Client: How does a binder grip a surface where arginines and glutamates sit among exposed isoleucines and leucines? The target is a Metanogen output domain-containing protein from Tissierellia, possibly just one domain.

Target: MSDINNFKDQMLYEVQKAFYDERGKGARYRLTLTGVPYIKSQLGEKANDIEMIKNWLIENKFCTEIEIEQDEIEFKAKMKNCCLYNISNSFYEKGMQPLSCPIANMFMSAIESELGLSPELLPIDIKGEYCGIRCAKIADSAVVEGN

Starting minibinder: SRKREARRIAKGIVEYLLEKAYGLLKEEVRIALEVLLNYLDYVQDADDAGEPLNDKGYPSPKQIYDFAMKAVKKSGDPVAELIIETLLYLIFFA

Here is the predicted structure of the unmutated complex.
């Protein structure tokens, strides 16, 4: 069980690393939808709701805790014991960033749908058993600034 | 081209600030620089692939520009604002 999961984690790491080595960090935009079809298959229209995604992830043991904070320019989700932790930490320990996080993509898809924003992944922050997902809340300038 | 060269220069400046000056930057300035770096990385990837920008719902140049200005103005740091304005000129108007 754990050996198979370690193998799958290693393969996902190596796929991202191959994109990184071939194209550099810009390749991240080819991976912005990973995970979104999966959560939509599980939640249908509820996949457009940030809190529904959070609750589903915890209920299904993808993370043990998720704390969400937002302000005018940033969305943050602090996730404890995330199932993707090993992949992200493998990049982080090398002074690198993963190109993509499927869980972050799920939240960004919901932010786009629910709030009308065009979010972008920022460098993650890893502290102990916590992974901090950060997204810039890039909006349609005419709608957001015209008021 | 001159635009490609200006973007390369801008990317070097952004990387330098995020690598060597990170602890001196206010959070809003860091976020602006990180978004600019993402855009510069995206433009580089699109150029390398021979693909048009913004064909997959990525933020537009105007959205990036406006976000960076919004973030740096929120910081209340006039020196950082000048730096971001200079980078935006290099990225979008050189």
């Amino acid at each position: 069980m754990s050996d198979i999961n370690n193998f799958k984690d290693q393969m996902l790491y190596e796929v991202q690393k191959a994109f990184y080595d071939e194209r550099g960090k810009g390749a991240r935009y080819r991976l912005t939808l990973t995970g979104v079809p999966y959560i939509k298959s599980q939640l249908g229209e509820k996949a457009n709701d940030i809190e529904m995604i959070k609750n589903w992830l915890i209920e299904n043991k993808f993370c043990t805790e998720i704390e969400i904070e937002q302000d005018e320019i940033e969305f943050k989700a602090k996730m404890k014991n995330c199932c993707l932790y090993n992949i992200s930490n493998s990049f982080y320990e090398k002074g690198m960033q993963p190109l993509s996080c499927p869980i972050a993509n799920m939240f960004m898809s919901a932010i786009e749908s629910e709030l009308g924003l065009s979010p972008e992944l920022l460098p993650i922050d890893i502290k102990g058993e916590y992974c901090g997902i950060r997204c810039a809340k890039i909006a349609d300038s005419a709608v957001v600034e015209g008021n | 081209s001159r635009k490609r060269e200006a973007r390369r220069i801008a990317k070097g400046i952004v990387e330098y600030l995020l690598e060597k000056a990170y602890g001196l930057l206010k959070e809003e300035v860091r976020i602006a620089l990180e978004v600019l770096l993402n855009y510069l990385d995206y433009v580089q990837d699109a150029d390398d692939a021979g693909e048009p920008l913004n064909d997959k719902g990525y933020p537009s140049p105007k959205q990036i520009y406006d976000f960076a200005m919004k973030a740096v103005k929120k910081s209340g740091d006039p020196v950082a604002e000048l730096i971001i304005e200079t980078l935006l000129y290099l990225i979008f108007f050189a």

Consultant: It has to accommodate both charged and greasy groups. Every effect and structure here comes from computation, not measurement. Each round makes substitutions in the best binder so far, the reference.

Client: Do Asp41Trp and Phe67Gln tend to improve or spoil binding?

Consultant: They are predicted to spoil it badly. In helix 3, Phe67 lies against target Ile73, Ala136, Lys137 and Ile138; glutamine keeps only Ile138, and the binder shifts. Position 41 meets target Lys25 either way, so lost aromatic packing is the likelier cause.

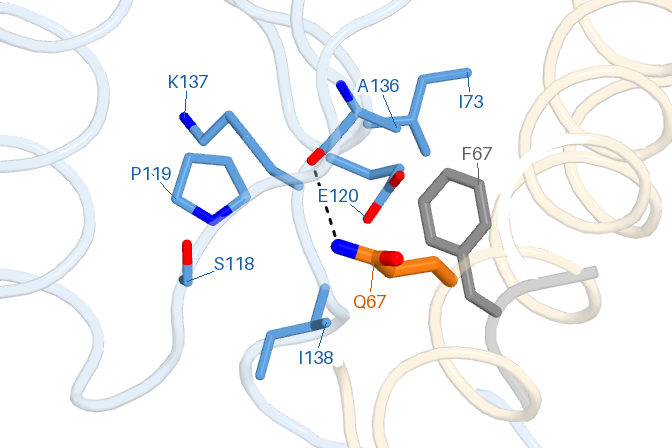
Phe67Gln near target Ile73 and Ile138, with the old side chain gray, the new orange and target residues blue. Only one of the repeated predictions is pictured each time, with dashes for its possible hydrogen bonds; the description keeps to bonds found in a majority of the models.

Client: Say we engineer in Glu27Tyr, Tyr42Phe and Phe67Tyr. Gain, loss or no real change?

Consultant: No real predicted change. Tyr27 replaces a like-charge approach to target Glu74 with hydrogen bonds to it and Asp71. Phe42 still meets target Tyr29, while Tyr67 keeps its packing and bonds to target Ile73's backbone. The extra bonds bring no evident benefit.

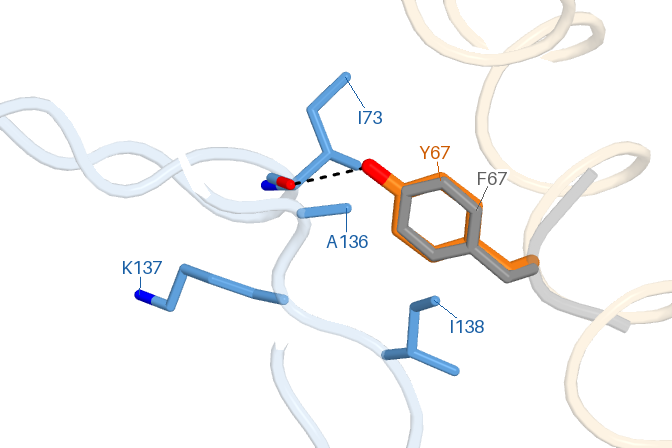
Phe67Tyr beside target Ile73, Ala136, Lys137 and Ile138.

Client: Would dropping Glu27Asp, Ile31Leu and Lys56Ala mean missing a better binder?

Consultant: No, predicted binding declines. In helix 2, Leu31 loses isoleucine's contact with target Leu122, and Asp27 has no steady partner. Loop position 56 contributes little contact either way. Altered branching at 31 may fit less well.

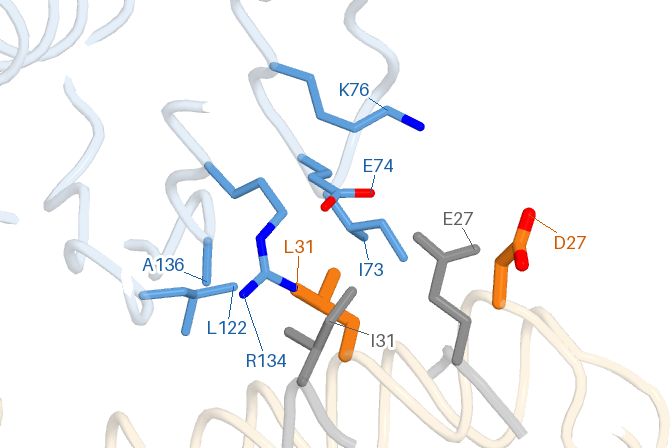
Ile31Leu and Glu27Asp near target Ile73, Glu74 and Leu122.

Client: Do Gln44Glu, Gly57Lys and Ile64Trp help or hurt?

Consultant: They help predicted binding, and all three enter the reference. Where glycine had no partner, loop residue Lys57 forms a salt bridge with target Glu112 and a backbone hydrogen bond with Ser118. Trp64 rests on target Glu120 and Ile138, which isoleucine only grazes. Position 44 stays out of contact, so the other two probably matter more.

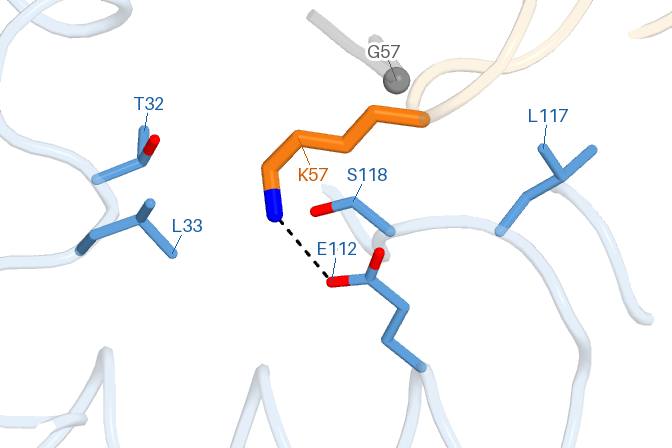
Gly57Lys with target Glu112 and Ser118.

Client: Suppose we add Glu27Asp, Val35Ile and Lys74Leu. Gain, loss or neither?

Consultant: Neither, as modelled. Ile35 fits more closely against target Leu122 and Ala136, but positions 27 and 74 give up salt bridges to target Arg134 and Asp71, respectively. The effects may cancel.

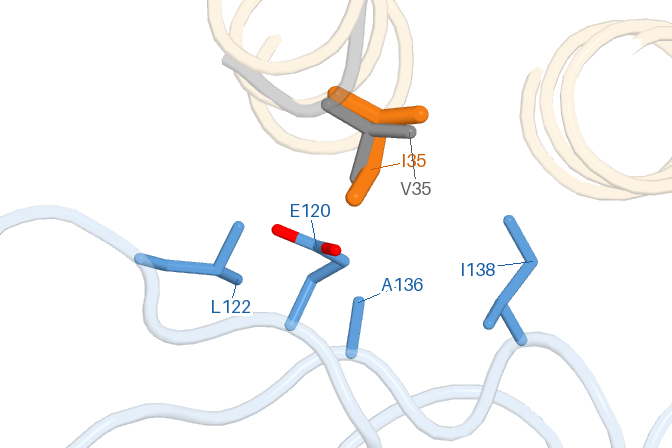
Val35Ile among target Glu120, Leu122 and Ala136.

Client: I'm tempted to skip Glu51Asp, Tyr58Asp and Lys74Gln. Would I miss anything?

Consultant: No, binding is expected to weaken. The shorter Asp51 loses the bridge to target Arg30. Asp58 loses tyrosine's packing against target Tyr29 and Ser118 and its hydrogen bond to Thr32. Gln74 forfeits the bridge to target Asp71. Any of these could contribute.

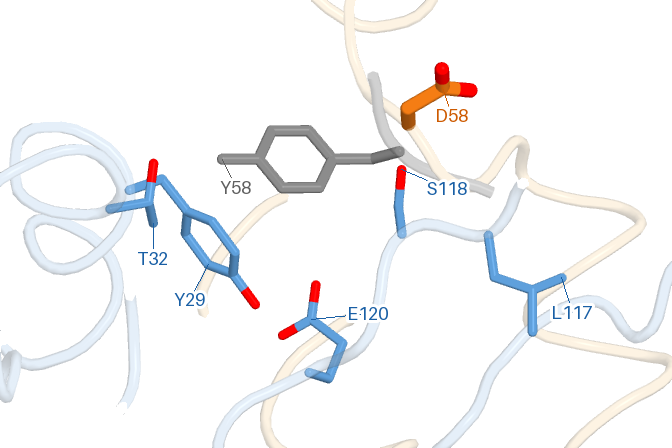
Tyr58Asp near target Tyr29, Thr32 and Ser118.

Client: Would Asp45Leu with Ala71Ser improve binding or spoil it?

Consultant: Spoil it, the prediction says. Asp45 pairs with target Arg23 and Arg30; leucine touches Arg23 but cannot balance either charge. Position 71 only brushes target Ile73 before and after, so the missing acid is the likelier cause.

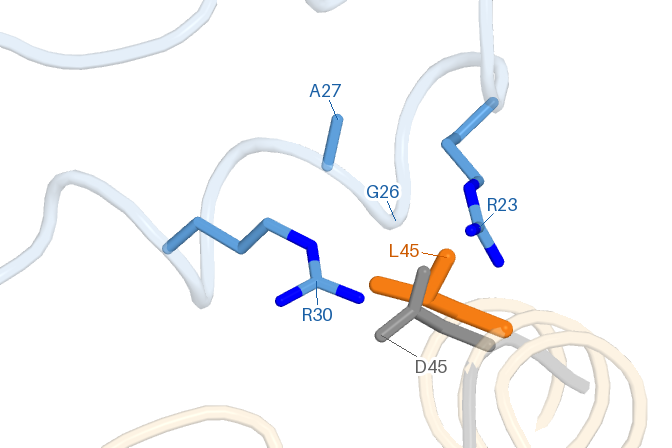
Asp45Leu facing target Arg23, Gly26 and Arg30.

Client: Asn38Leu, Phe67Ile and Lys70Leu: gain, loss or no change?

Consultant: A large predicted loss. Leucine cannot make Asn38's hydrogen bonds to target Arg28, Glu120 and the Leu121 backbone. Ile67 loses target Ala136 and Lys137, while Leu70 keeps lysine's neighbors. Both polar and aromatic fit probably suffer.

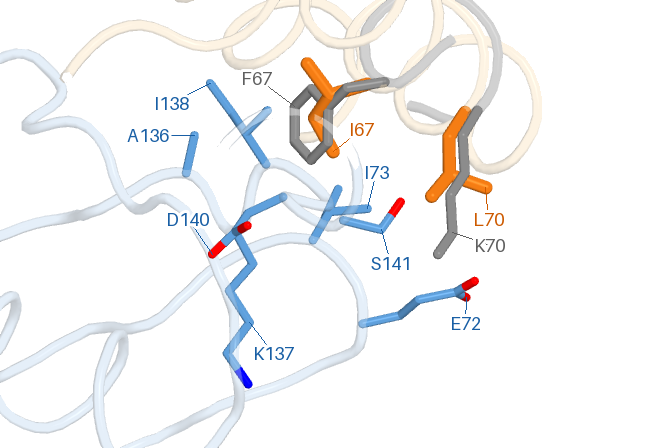
Phe67Ile and Lys70Leu near target Glu72, Ile73 and Ile138.

Client: If I omit Glu27Tyr, Asp55Tyr and Trp64Val, do I miss a better binder?

Consultant: No, computed binding is about the same. Val64 and Tyr55 make no lasting contact, and binder Lys57 loses its partners. Tyr27's bonds to target Asp71 and Glu74, plus renewed packing around Ile73, may compensate.

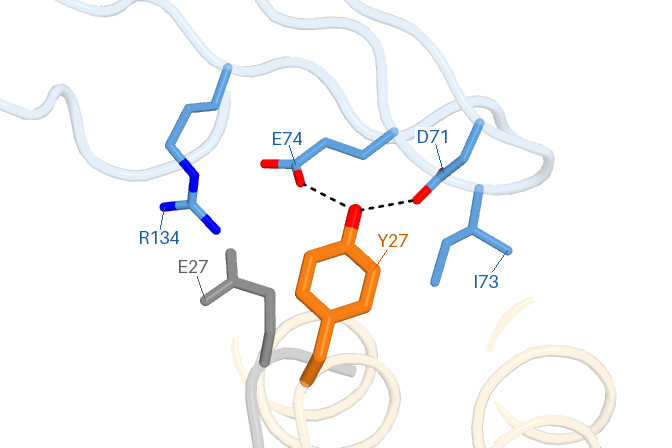
Glu27Tyr beside target Asp71, Ile73 and Glu74.

Client: Do Ala21Leu and Glu28Ile tend to strengthen or weaken binding?

Consultant: They are predicted to strengthen it, and both join the reference. In helix 2, Ile28 settles against target Ile73, which glutamate hardly reaches, plausibly a better hydrophobic match. Binder Glu34 also regains its bridge to target Arg134. Position 21, in helix 1, stays off the target, though leucine could act indirectly.

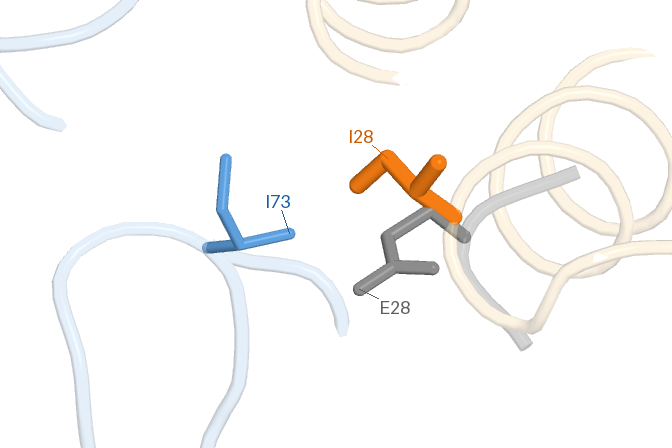
Glu28Ile next to target Ile73.

Client: Say we introduce Lys3Arg, Ala46Lys and Pro59Lys. Gain or loss?

Consultant: A large predicted loss, with no reliable placement of the binder. Of the original residues, only loop Pro59 touches the target, at Leu117 and Ile138. Replacing it may disturb both packing and loop shape.

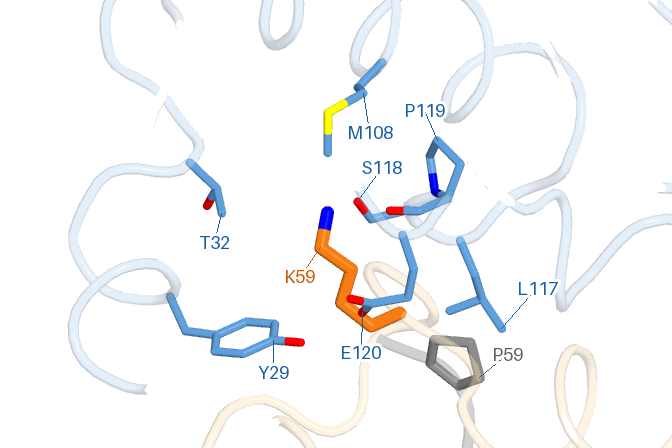
Pro59Lys, laid onto the reference pose, near target Leu117 and Ser118.

Client: Would discarding Glu27Leu, Glu34Lys and Tyr58Leu cost me a better binder?

Consultant: No, modelled binding falls sharply. Lys34 puts a positive charge beside target Arg134, replacing a salt bridge with likely repulsion. Leu27 loses a bridge to target Lys76, and Leu58 keeps target Tyr29 but loses Thr32 and Ser118.

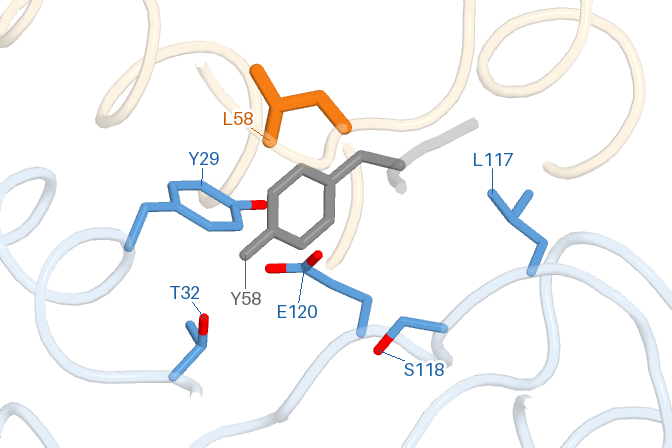
Tyr58Leu near target Tyr29, Thr32 and Ser118.

Client: Do Glu34Tyr, Asn38Gln and Trp64Ile improve or spoil things?

Consultant: They spoil predicted binding severely. Tyr34 loses the bridge to target Arg134, and Ile64 only skims target Glu120 and Ile138. Gln38 keeps asparagine's hydrogen-bond partners, but the binder shifts, perhaps partly to accommodate its length.

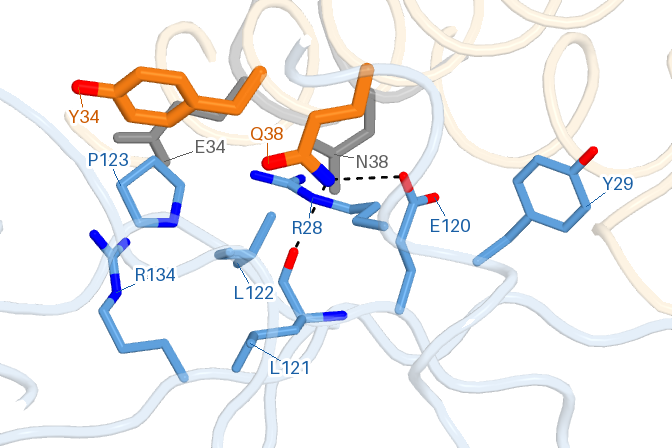
Asn38Gln and Glu34Tyr with target Arg28, Glu120 and Arg134.

Client: And Asn38Glu, Phe67Val and Lys70Val: gain, loss or neither?

Consultant: A large computed loss, leaving the new contacts uncertain. Glu38 would bring an acid near target Glu120, and Val67 removes the ring. Lys70 scarcely touches the target, making it a weaker suspect.

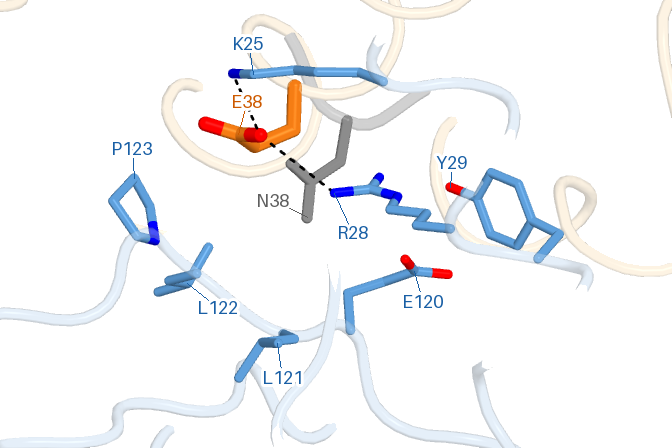
Asn38Glu near target Arg28, Glu120 and Leu121.

Client: Would I miss an improvement by dropping Asp41Gln, Gln63Ala and Phe67Tyr?

Consultant: No, expected binding declines steeply. Gln41 still meets target Lys25, position 63 remains marginal, and Tyr67 keeps the ring's contacts. The binder shifts and its Lys57 loses target Glu112, but the local contacts don't explain why.

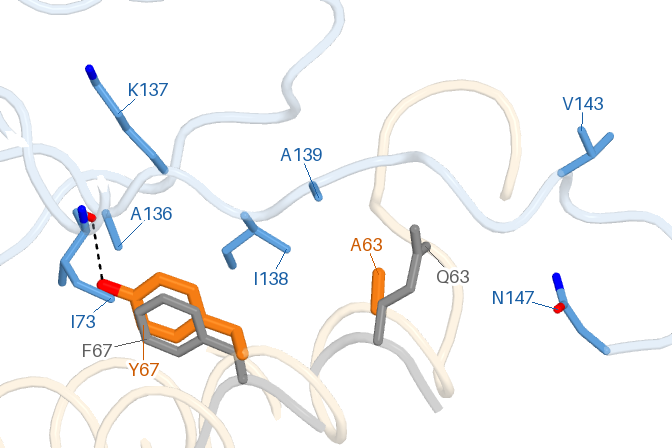
Phe67Tyr and Gln63Ala near target Ile73, Ile138 and Ala139.

Client: Do Ala46Lys and Pro59Lys on their own help or hurt?

Consultant: They hurt greatly in the prediction, again leaving no dependable bound arrangement. Lys3Arg is therefore unnecessary for that damage. Losing proline's contacts with target Leu117 and Ile138 remains a plausible cause, but Lys46 in helix 2 could also be responsible.

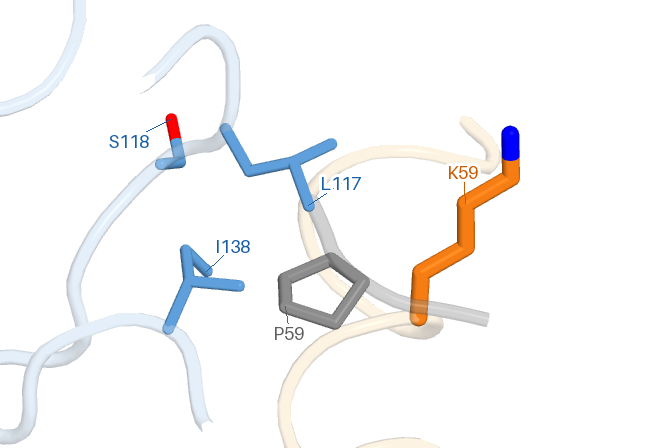
Pro59Lys near target Leu117, Ser118 and Ile138.

Client: Say we make Asp47Glu and Ala80Gly. Gain, loss or no real change?

Consultant: A predicted loss. Neither position engages the target before or after, so contacts don't explain it. Glycine might destabilize helix 4.

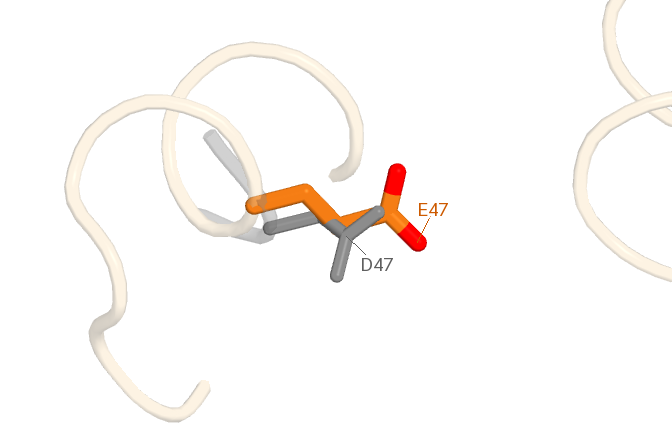
Asp47Glu, with no target residue close enough to draw.

Client: Which design is best overall?

Consultant: The one carrying Ala21Leu, Glu28Ile, Gln44Glu, Gly57Lys and Ile64Trp. It has a confidently modelled interface and is predicted to bind far better than the start.

Final design: SRKREARRIAKGIVEYLLEKLYGLLKEIVRIALEVLLNYLDYVEDADDAGEPLNDKKYPSPKQWYDFAMKAVKKSGDPVAELIIETLLYLIFFA

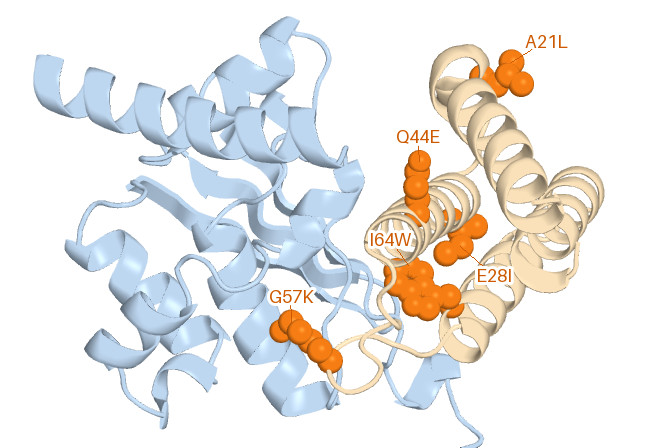
The final complex, with the target pale blue, the binder pale orange and side chains differing from the start as orange spheres.

Client: What does this target want from a binder?

Consultant: Along binder helix 2, the predictions favor isoleucines at 28 and 31 against target Ile73, an acid at 34 for target Arg134, and another at 45 for target Arg23 and Arg30. Compact, polar Asn38 suits target Arg28 and Glu120.

In the binder's loop, they favor Glu51 reaching target Arg30, Lys57 pairing with target Glu112, Tyr58 against target Tyr29, and Pro59. In helix 3, they favor aromatic Phe67 and Trp64 around target Ile138, though Trp64 appears replaceable alongside other changes.

They disfavor removing the ring at 67 or 58, replacing Asn38, neutralizing the acids at 34 and 45, reversing the charge at 34, and placing lysines at both 46 and 59. Because the substitutions come in groups, each single-position preference remains an inference.